User: What is the target, and where does the binder sit?

Advisor: The target is a DUF3168 domain-containing protein. An 88-residue minibinder lays its first and third helices against a site made mostly of loops, with both hydrophobic and charged side chains. All structures and outcomes here are computed predictions, and none comes from an assay.

User: The target sequence is: MYEQIHGSMKAFVYDSLPANTFAYHDQVPEELVIPSVYYPILSINDDKTSKDHYTLLYTMVVRFFYATTDKAMQAAEKVANKIRSNGYKVHLRNEDGSESIDTIYFRRVTTAPSGVGSAQLTMIFEYQQAYVN

The starting binder is: HEHEHGHENEEARKYIRKLQSQISKLLIRAGQPNISKEERKKIIEKLEEKYEELEEYVKKYSSDKHIKASVEYLKNEIKEAEELHENQ

Backbone model:
């Protein structure tokens, strides 16, 4: 489930960017090529929604690297606006790349500059799981 | 064959990183609010030289689609800066 959620979010962000944008996954390299995007590991927390249900709450902070900070912000805002125009939701992707009926729901989408030529997009989202005992 | 692929990609990426750093600095200076028209014109001329370097560069490394995308991006940034300041 983590890998499917993480992969679906990476693909959603990547598909919102120009084709063949560089992608970095583990560490931001000391020497990076622009335009590029950095995908962190997801932060995962439990968020109790009812007596018998817990919702996993995910935080993903994506960084964008462009020639100027304004351009990096435009890239971050393009993704954020796509989330907003989709009604604050995105479908999971199946292993074959097709869209699942399962849906990720966004709680918060925020953009901010993060240095010269750099911006970040903070996404907080949930995928509810039912626990039965 | 691993050595050849890795070495080729690294040299290409090293050169584009040099060009992007030079271009980014010029774009940032050209966009500063206190810059004189004369200094901005000089920066635009330097950006035109970088545009030509990008065109020559891509001929050598046209097989790397990510490098081609980076080159096209940088060329578009230069073109946008030229158009913005030519209308001033």
């Amino acid at each position: 489930m983590y890998e499917q959620i993480h992969g679906s979010m990476k693909a959603f962000v990547y598909d919102s960017l120009p084709a063949n944008t560089f992608a970095y996954h583990d560490q931001v390299p000391e020497e990076l090529v622009i335009p590029s995007v950095y995908y962190p590991i997801l932060s995962i927390n439990d968020d109790k929604t009812s007596k018998d249900h817990y919702t996993l709450l995910y935080t993903m902070v994506v960084r964008f690297f462009y020639a100027t900070t304004d351009k990096a912000m435009q890239a971050a805002e393009k993704v954020a606006n796509k989330i907003r125009s989709n009604g604050y939701k995105v479908h999971l992707r199946n292993e074959d790349g097709s869209e699942s009926i399962d849906t990720i729901y966004f709680r918060r989408v925020t953009t901010a500059p993060s240095g010269v030529g750099s911006a970040q997009l903070t996404m907080i989202f949930e995928y509810q799981q039912a626990y039965v005992n | 064959h691993e050595h050849e692929h890795g070495h080729e990609n690294e040299e290409a990426r090293k050169y584009i990183r040099k060009l992007q750093s030079q271009i980014s600095k010029l774009l940032i200076r050209a966009g500063q609010p206190n810059i004189s028209k004369e200094e901005r014109k000089k920066i635009i001329e330097k950006l035109e030289e970088k545009y030509e370097e990008l065109e020559e560069y891509v001929k050598k490394y046209s097989s790397d689609k990510h490098i081609k995308a980076s080159v096209e991006y940088l060329k578009n940034e230069i073109k946008e800066a030229e158009e913005l300041h030519e209308n001033q």

The first trial combines I28N and Y73L in the binder. I28, on helix 1, grazes target A67, T68 and V116. Y73, on helix 3, rests on target I34, P35, Y66 and A67 and hydrogen-bonds to the A67 backbone. What happens?

Advisor: The pair is predicted to be very harmful, and no reliable pose emerges. Leucine lacks tyrosine's ring and hydroxyl, which may matter, but either substitution could be responsible.

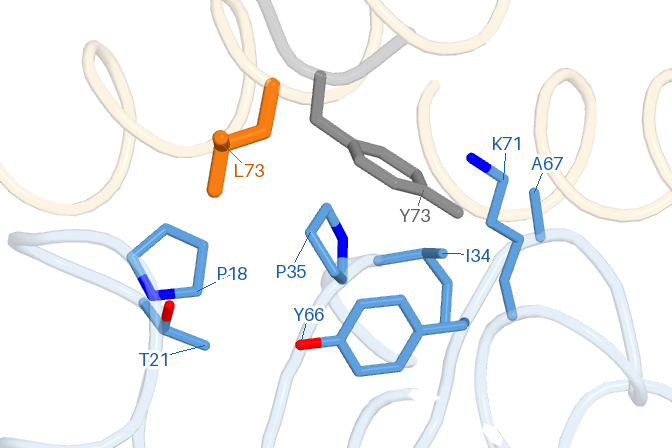
Y73L near target I34, P35 and A67, with the old side chain gray, the new one orange and target residues blue. In every panel, a dashed line is a polar contact in that particular model; only those that persist from model to model count as bonds in the text.

User: What about I28V with E77V? E77, on helix 3, forms a salt bridge with target K71.

Advisor: This is a far poorer predicted binder, with uncertain placement. Valine cannot pair with lysine's charge, a plausible cost, though it is not isolated here.

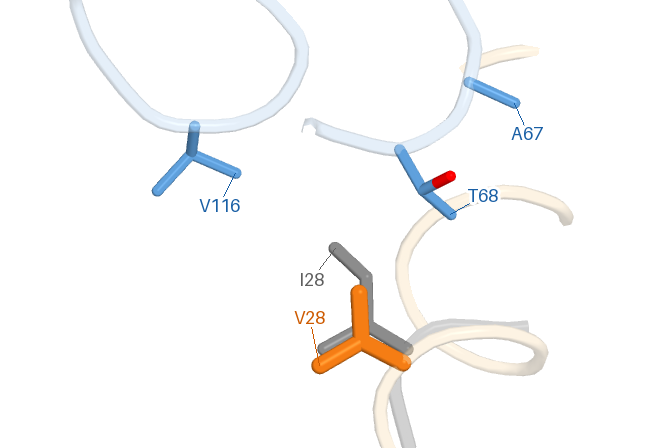
I28V overlaid on the earlier pose, near target A67, T68 and V116.

User: And S21Y, where the helix 1 serine has no steady target contact?

Advisor: It is inferior by the score. Its pose is unresolved, and the contacts do not explain why.

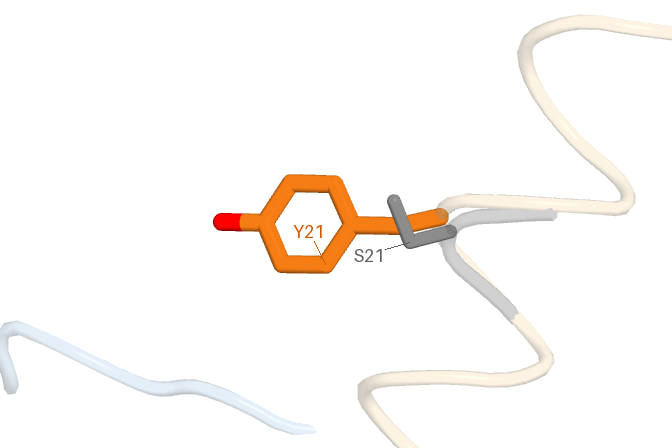
S21Y overlaid on the earlier pose, with no target residue close enough to draw.

User: Next come I16L and S70I. I16, on helix 1, touches target V33, while S70, on helix 3, hydrogen-bonds to the target I34 backbone.

Advisor: The variant is expected to be a weaker binder and has no dependable pose. Altered packing or extra bulk against the target loop could be the cause.

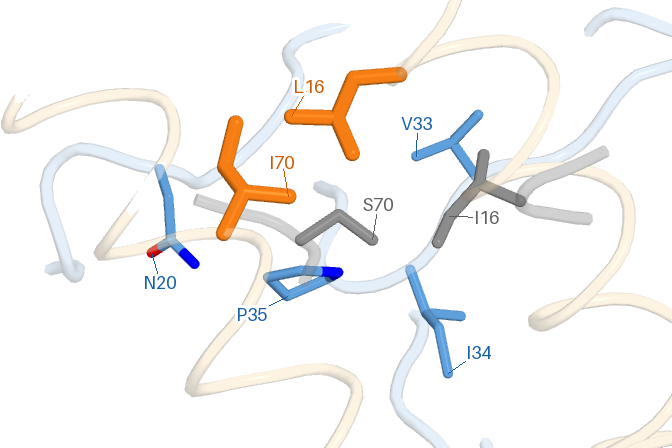
S70I and I16L near target N20, V33, I34 and P35.

User: How does K65E fare? This helix 3 lysine lies against target N20.

Advisor: It is a far better predicted binder and becomes the working design. E65 has no steady target contact, but the pose shifts. Binder R17 trades its salt bridge with target E31 for contact with target F22, and binder R13 leaves target F22 and V33. Binder S21 now reaches target E31 and the L32 backbone. The charge reversal probably acts indirectly, through how the helices sit.

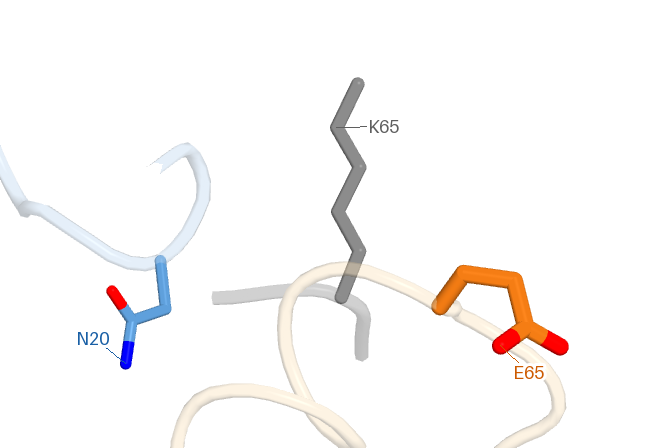
K65E beside target N20.

User: From there, what does Y73W do? Y73 now rests on target I34 and P35.

Advisor: It is predicted to be very harmful. Tryptophan keeps both partners, while contacts elsewhere rearrange: binder I28 leaves target A67, and binder K25 swaps a hydrogen bond to the target E30 backbone for a salt bridge with target E31. These shifts do not clearly explain the loss.

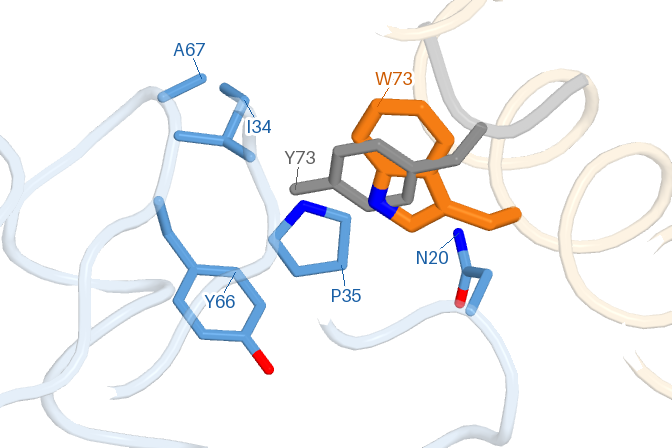
Y73W near target N20, I34 and P35.

User: What of Q32F with L74Q? Binder loop residue Q32 touches target V116, and L74, on helix 3, brushes target I34.

Advisor: A much weaker binder is expected, and its position is uncertain. Phenylalanine may crowd the loop, or glutamine may disturb hydrophobic packing.

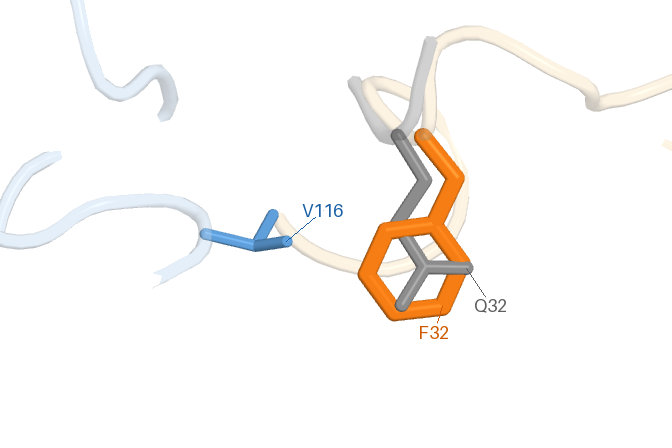
Q32F overlaid on the earlier pose, beside target V116.

User: And L27M with Y73R? L27, on helix 1, meets target I34, and Y73 covers target I34 and P35.

Advisor: By the score, this is far inferior, and no convincing complex emerges. Charged arginine may suit that hydrophobic patch poorly, though methionine could contribute.

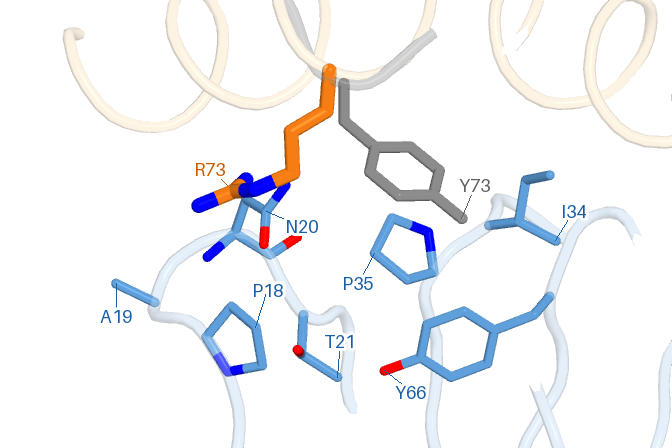
Y73R overlaid on the earlier pose, near target N20, I34 and P35.

User: What does S21Y do now that S21 touches target E31 and hydrogen-bonds to the target L32 backbone?

Advisor: It is predicted to be very harmful, again without a reliable pose. A ring may not fit here, although tyrosine also fares poorly when the serine has no steady contact.

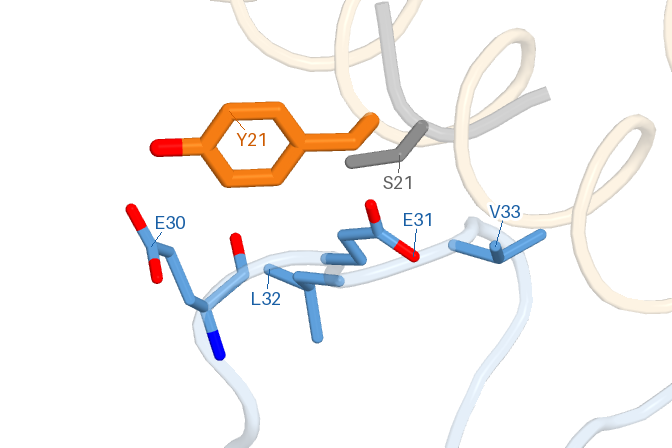
S21Y overlaid on the earlier pose, near target E30, E31, L32 and V33.

User: How about E77D, at the salt bridge with target K71?

Advisor: That gives a far poorer predicted binder with no settled placement. Aspartate keeps the charge but is one carbon shorter, so reach or helix stability probably matters.

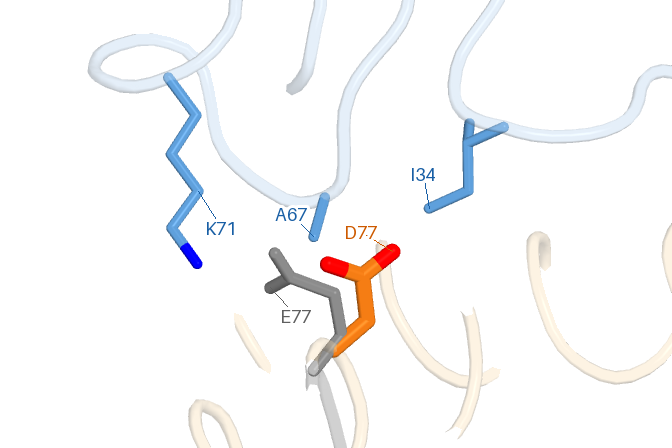
E77D overlaid on the earlier pose, near target I34, A67 and K71.

User: The next trial is R17Y, on helix 1, where arginine leans on target F22.

Advisor: This substitution is predicted to be helpful and joins the working design. Tyrosine lies against target F22, E31 and V33, and hydrogen-bonds to target Y24 and the E31 backbone. Its ring likely covers the hydrophobic surface while its hydroxyl secures the polar edge.

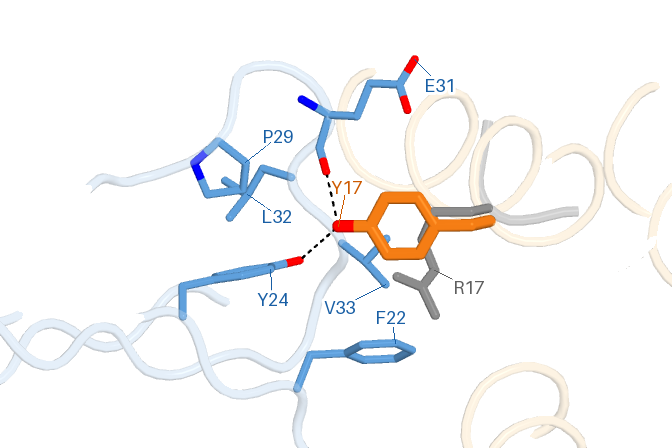
R17Y among target F22, Y24, E31 and V33.

User: What about I67A with Y73W? I67, on helix 3, grazes target F22, and Y73 still sits on target I34 and P35.

Advisor: The pair is superior by the score, and both are carried forward. A67 has no steady target contact, while W73 meets target N20 and P35. Binder H66 gains hydrogen bonds to the target N20 and T21 backbones, and binder K18 pairs with target E31 as binder S21 loses its contacts. Since Y73W alone fares badly earlier, its effect may depend on I67A or R17Y.

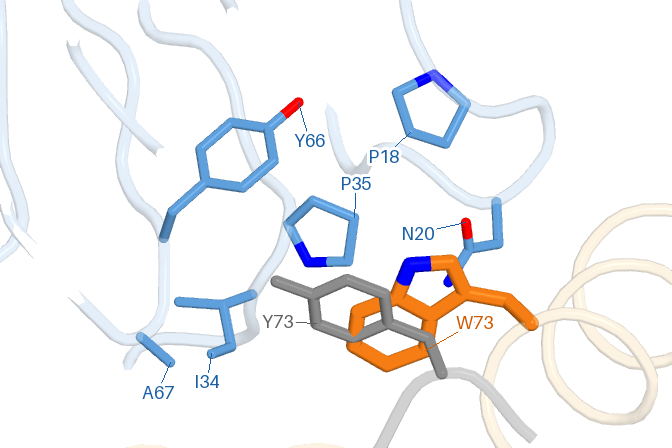
Y73W near target N20, I34 and P35.

User: And A69F with E80W, both on helix 3? A69 touches target A19 and N20, and E80 forms a salt bridge with target K71.

Advisor: Together they are predicted to be very harmful, leaving the pose undetermined. Crowding at position 69 and the missing charge at 80 are both plausible causes.

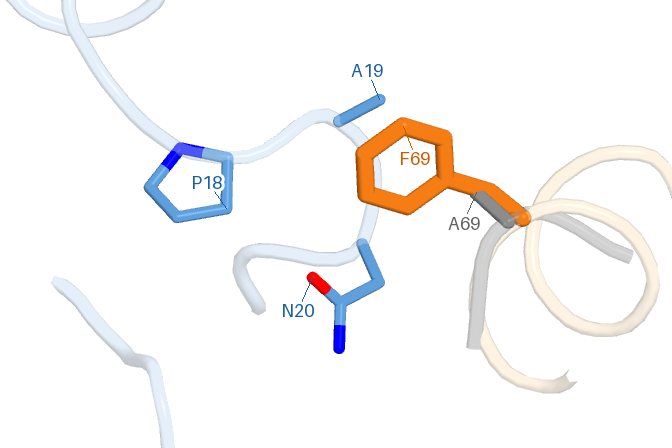
A69F overlaid on the earlier pose, near target P18, A19 and N20.

User: What does L27F do, where leucine rests on target I34?

Advisor: It is expected to be a much weaker binder. Phenylalanine only skims target I34 and A67, and target E31 switches from binder K18 to binder S21 and K25. The rigid ring seems to fit less snugly than leucine.

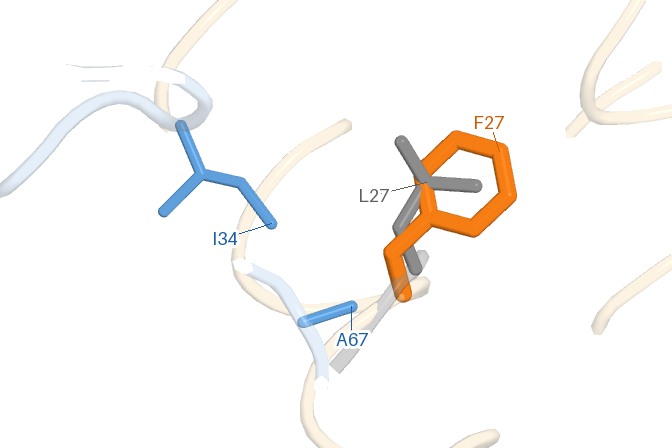
L27F beside target I34 and A67.

User: And G31A? This helix 1 glycine lightly touches target T68.

Advisor: The substitution is predicted to be harmless, but the working design stays unchanged. The added methyl meets target A67, apparently fitting without adding much.

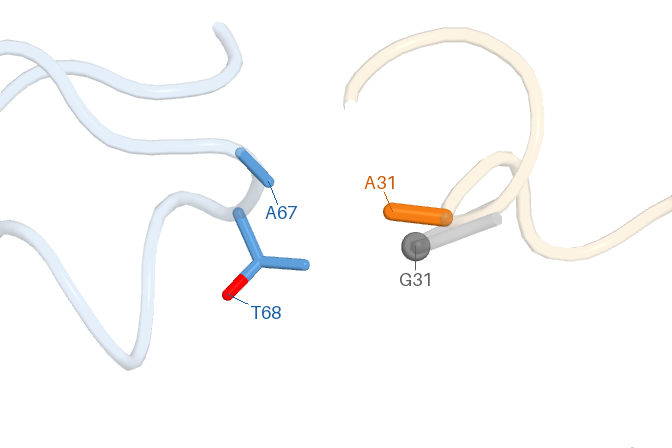
G31A beside target A67 and T68.

User: How about H66K with W73Y? H66 touches target N20 and F22 and bonds to the N20 and T21 backbones. W73 contacts target N20 and P35.

Advisor: The variant is about equal by the score and is not kept. K66 retains contact with target N20 and the bond to T21, while Y73 returns to target I34 and P35. Binder S21 regains its contacts as K18 loses its salt bridge, suggesting two comparable arrangements.

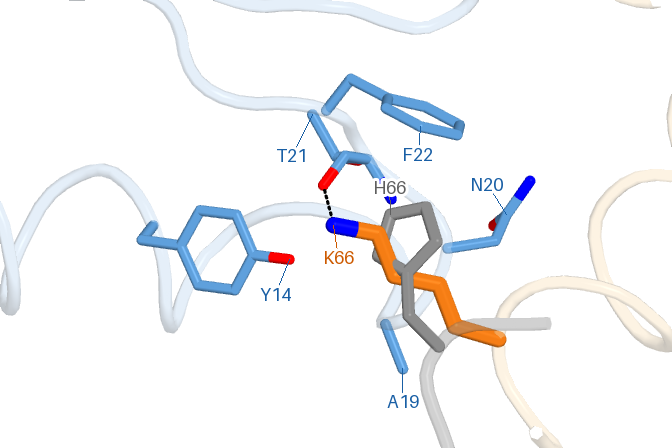
H66K near target N20, T21 and F22.

User: What if W73Y comes with S24V instead? S24, on helix 1, sits against target V33 and I34 and hydrogen-bonds to the I34 backbone.

Advisor: This is a far poorer predicted binder, lacking a trustworthy pose. W73Y is tolerated alongside H66K, so suspicion falls on valine, which has no hydroxyl for that bond.

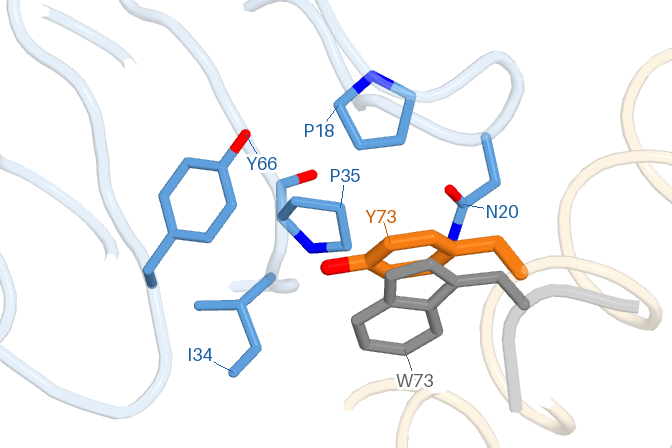
W73Y overlaid on the earlier pose, near target N20, I34 and P35.

User: And S24D with L27M, where both original residues contact target I34?

Advisor: Much weaker binding is expected, with no clear placement. Burying aspartate's charge against the loop may be costly, but methionine's share is unknown.

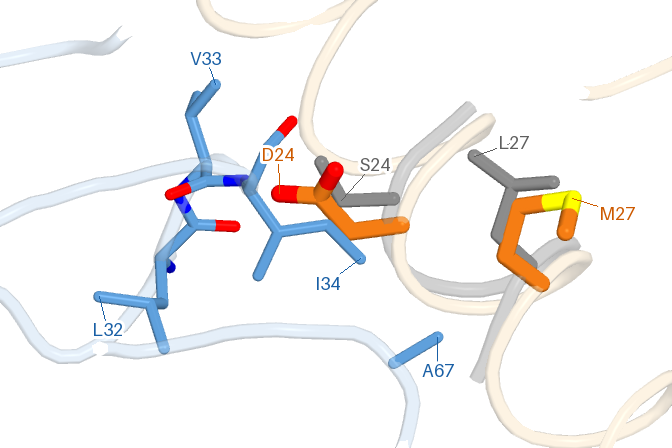
S24D and L27M overlaid on the earlier pose, near target L32, V33, I34 and A67.

User: What about S70A, now that S70 only brushes target N20?

Advisor: It is predicted to be harmless and is not adopted. Alanine settles against target N20, suggesting that the hydroxyl is dispensable in this pose.

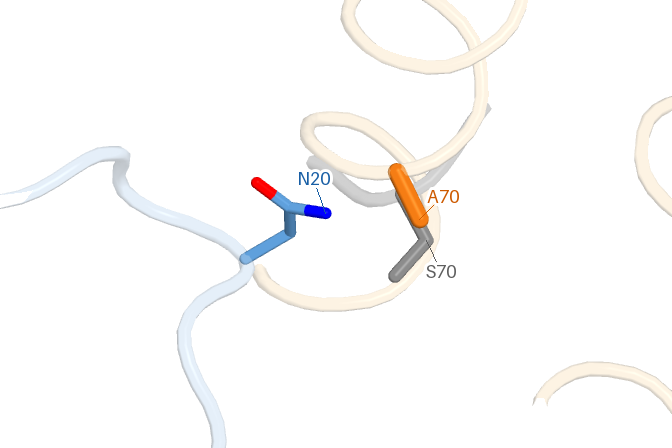
S70A beside target N20.

User: Which design is best overall?

Advisor: The working design with R17Y, K65E, I67A and Y73W is a far better predicted binder than the start, and its interface is modelled with confidence.

Its sequence is: HEHEHGHENEEARKYIYKLQSQISKLLIRAGQPNISKEERKKIIEKLEEKYEELEEYVKKYSSDEHAKASVEWLKNEIKEAEELHENQ

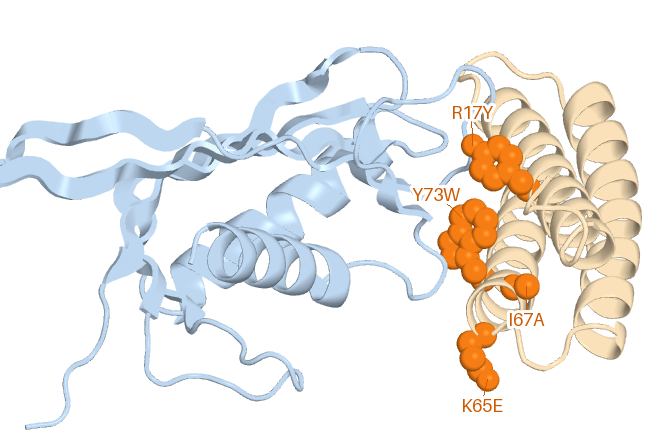
The final complex, with the target pale blue, the binder pale orange and side chains that differ from the start as orange spheres.

User: What does this target want from a binder?

Advisor: On helix 1, the predictions favor tyrosine at 17 against target F22, Y24 and V33, a small hydrogen-bonding serine at 24 for the target I34 backbone, and leucine at 27 against that residue's side chain. Lysine at 18 can pair with target E31, though that bridge appears replaceable.

On helix 3, they favor a hydrogen-bond donor at 66, an aromatic ring at 73 over target P35, and glutamates facing target K71, with clearer evidence at 77 than at 80. Glutamate is preferred to lysine at 65 despite making no steady contact, and the choice of tyrosine or tryptophan at 73 depends on the other substitutions.

The predictions argue against tyrosine at 21, phenylalanine at 27 and a shorter acid at 77. More tentatively, because those substitutions come in pairs, they also discourage bulk at 69 or 70, replacing serine at 24 and losing the ring at 73.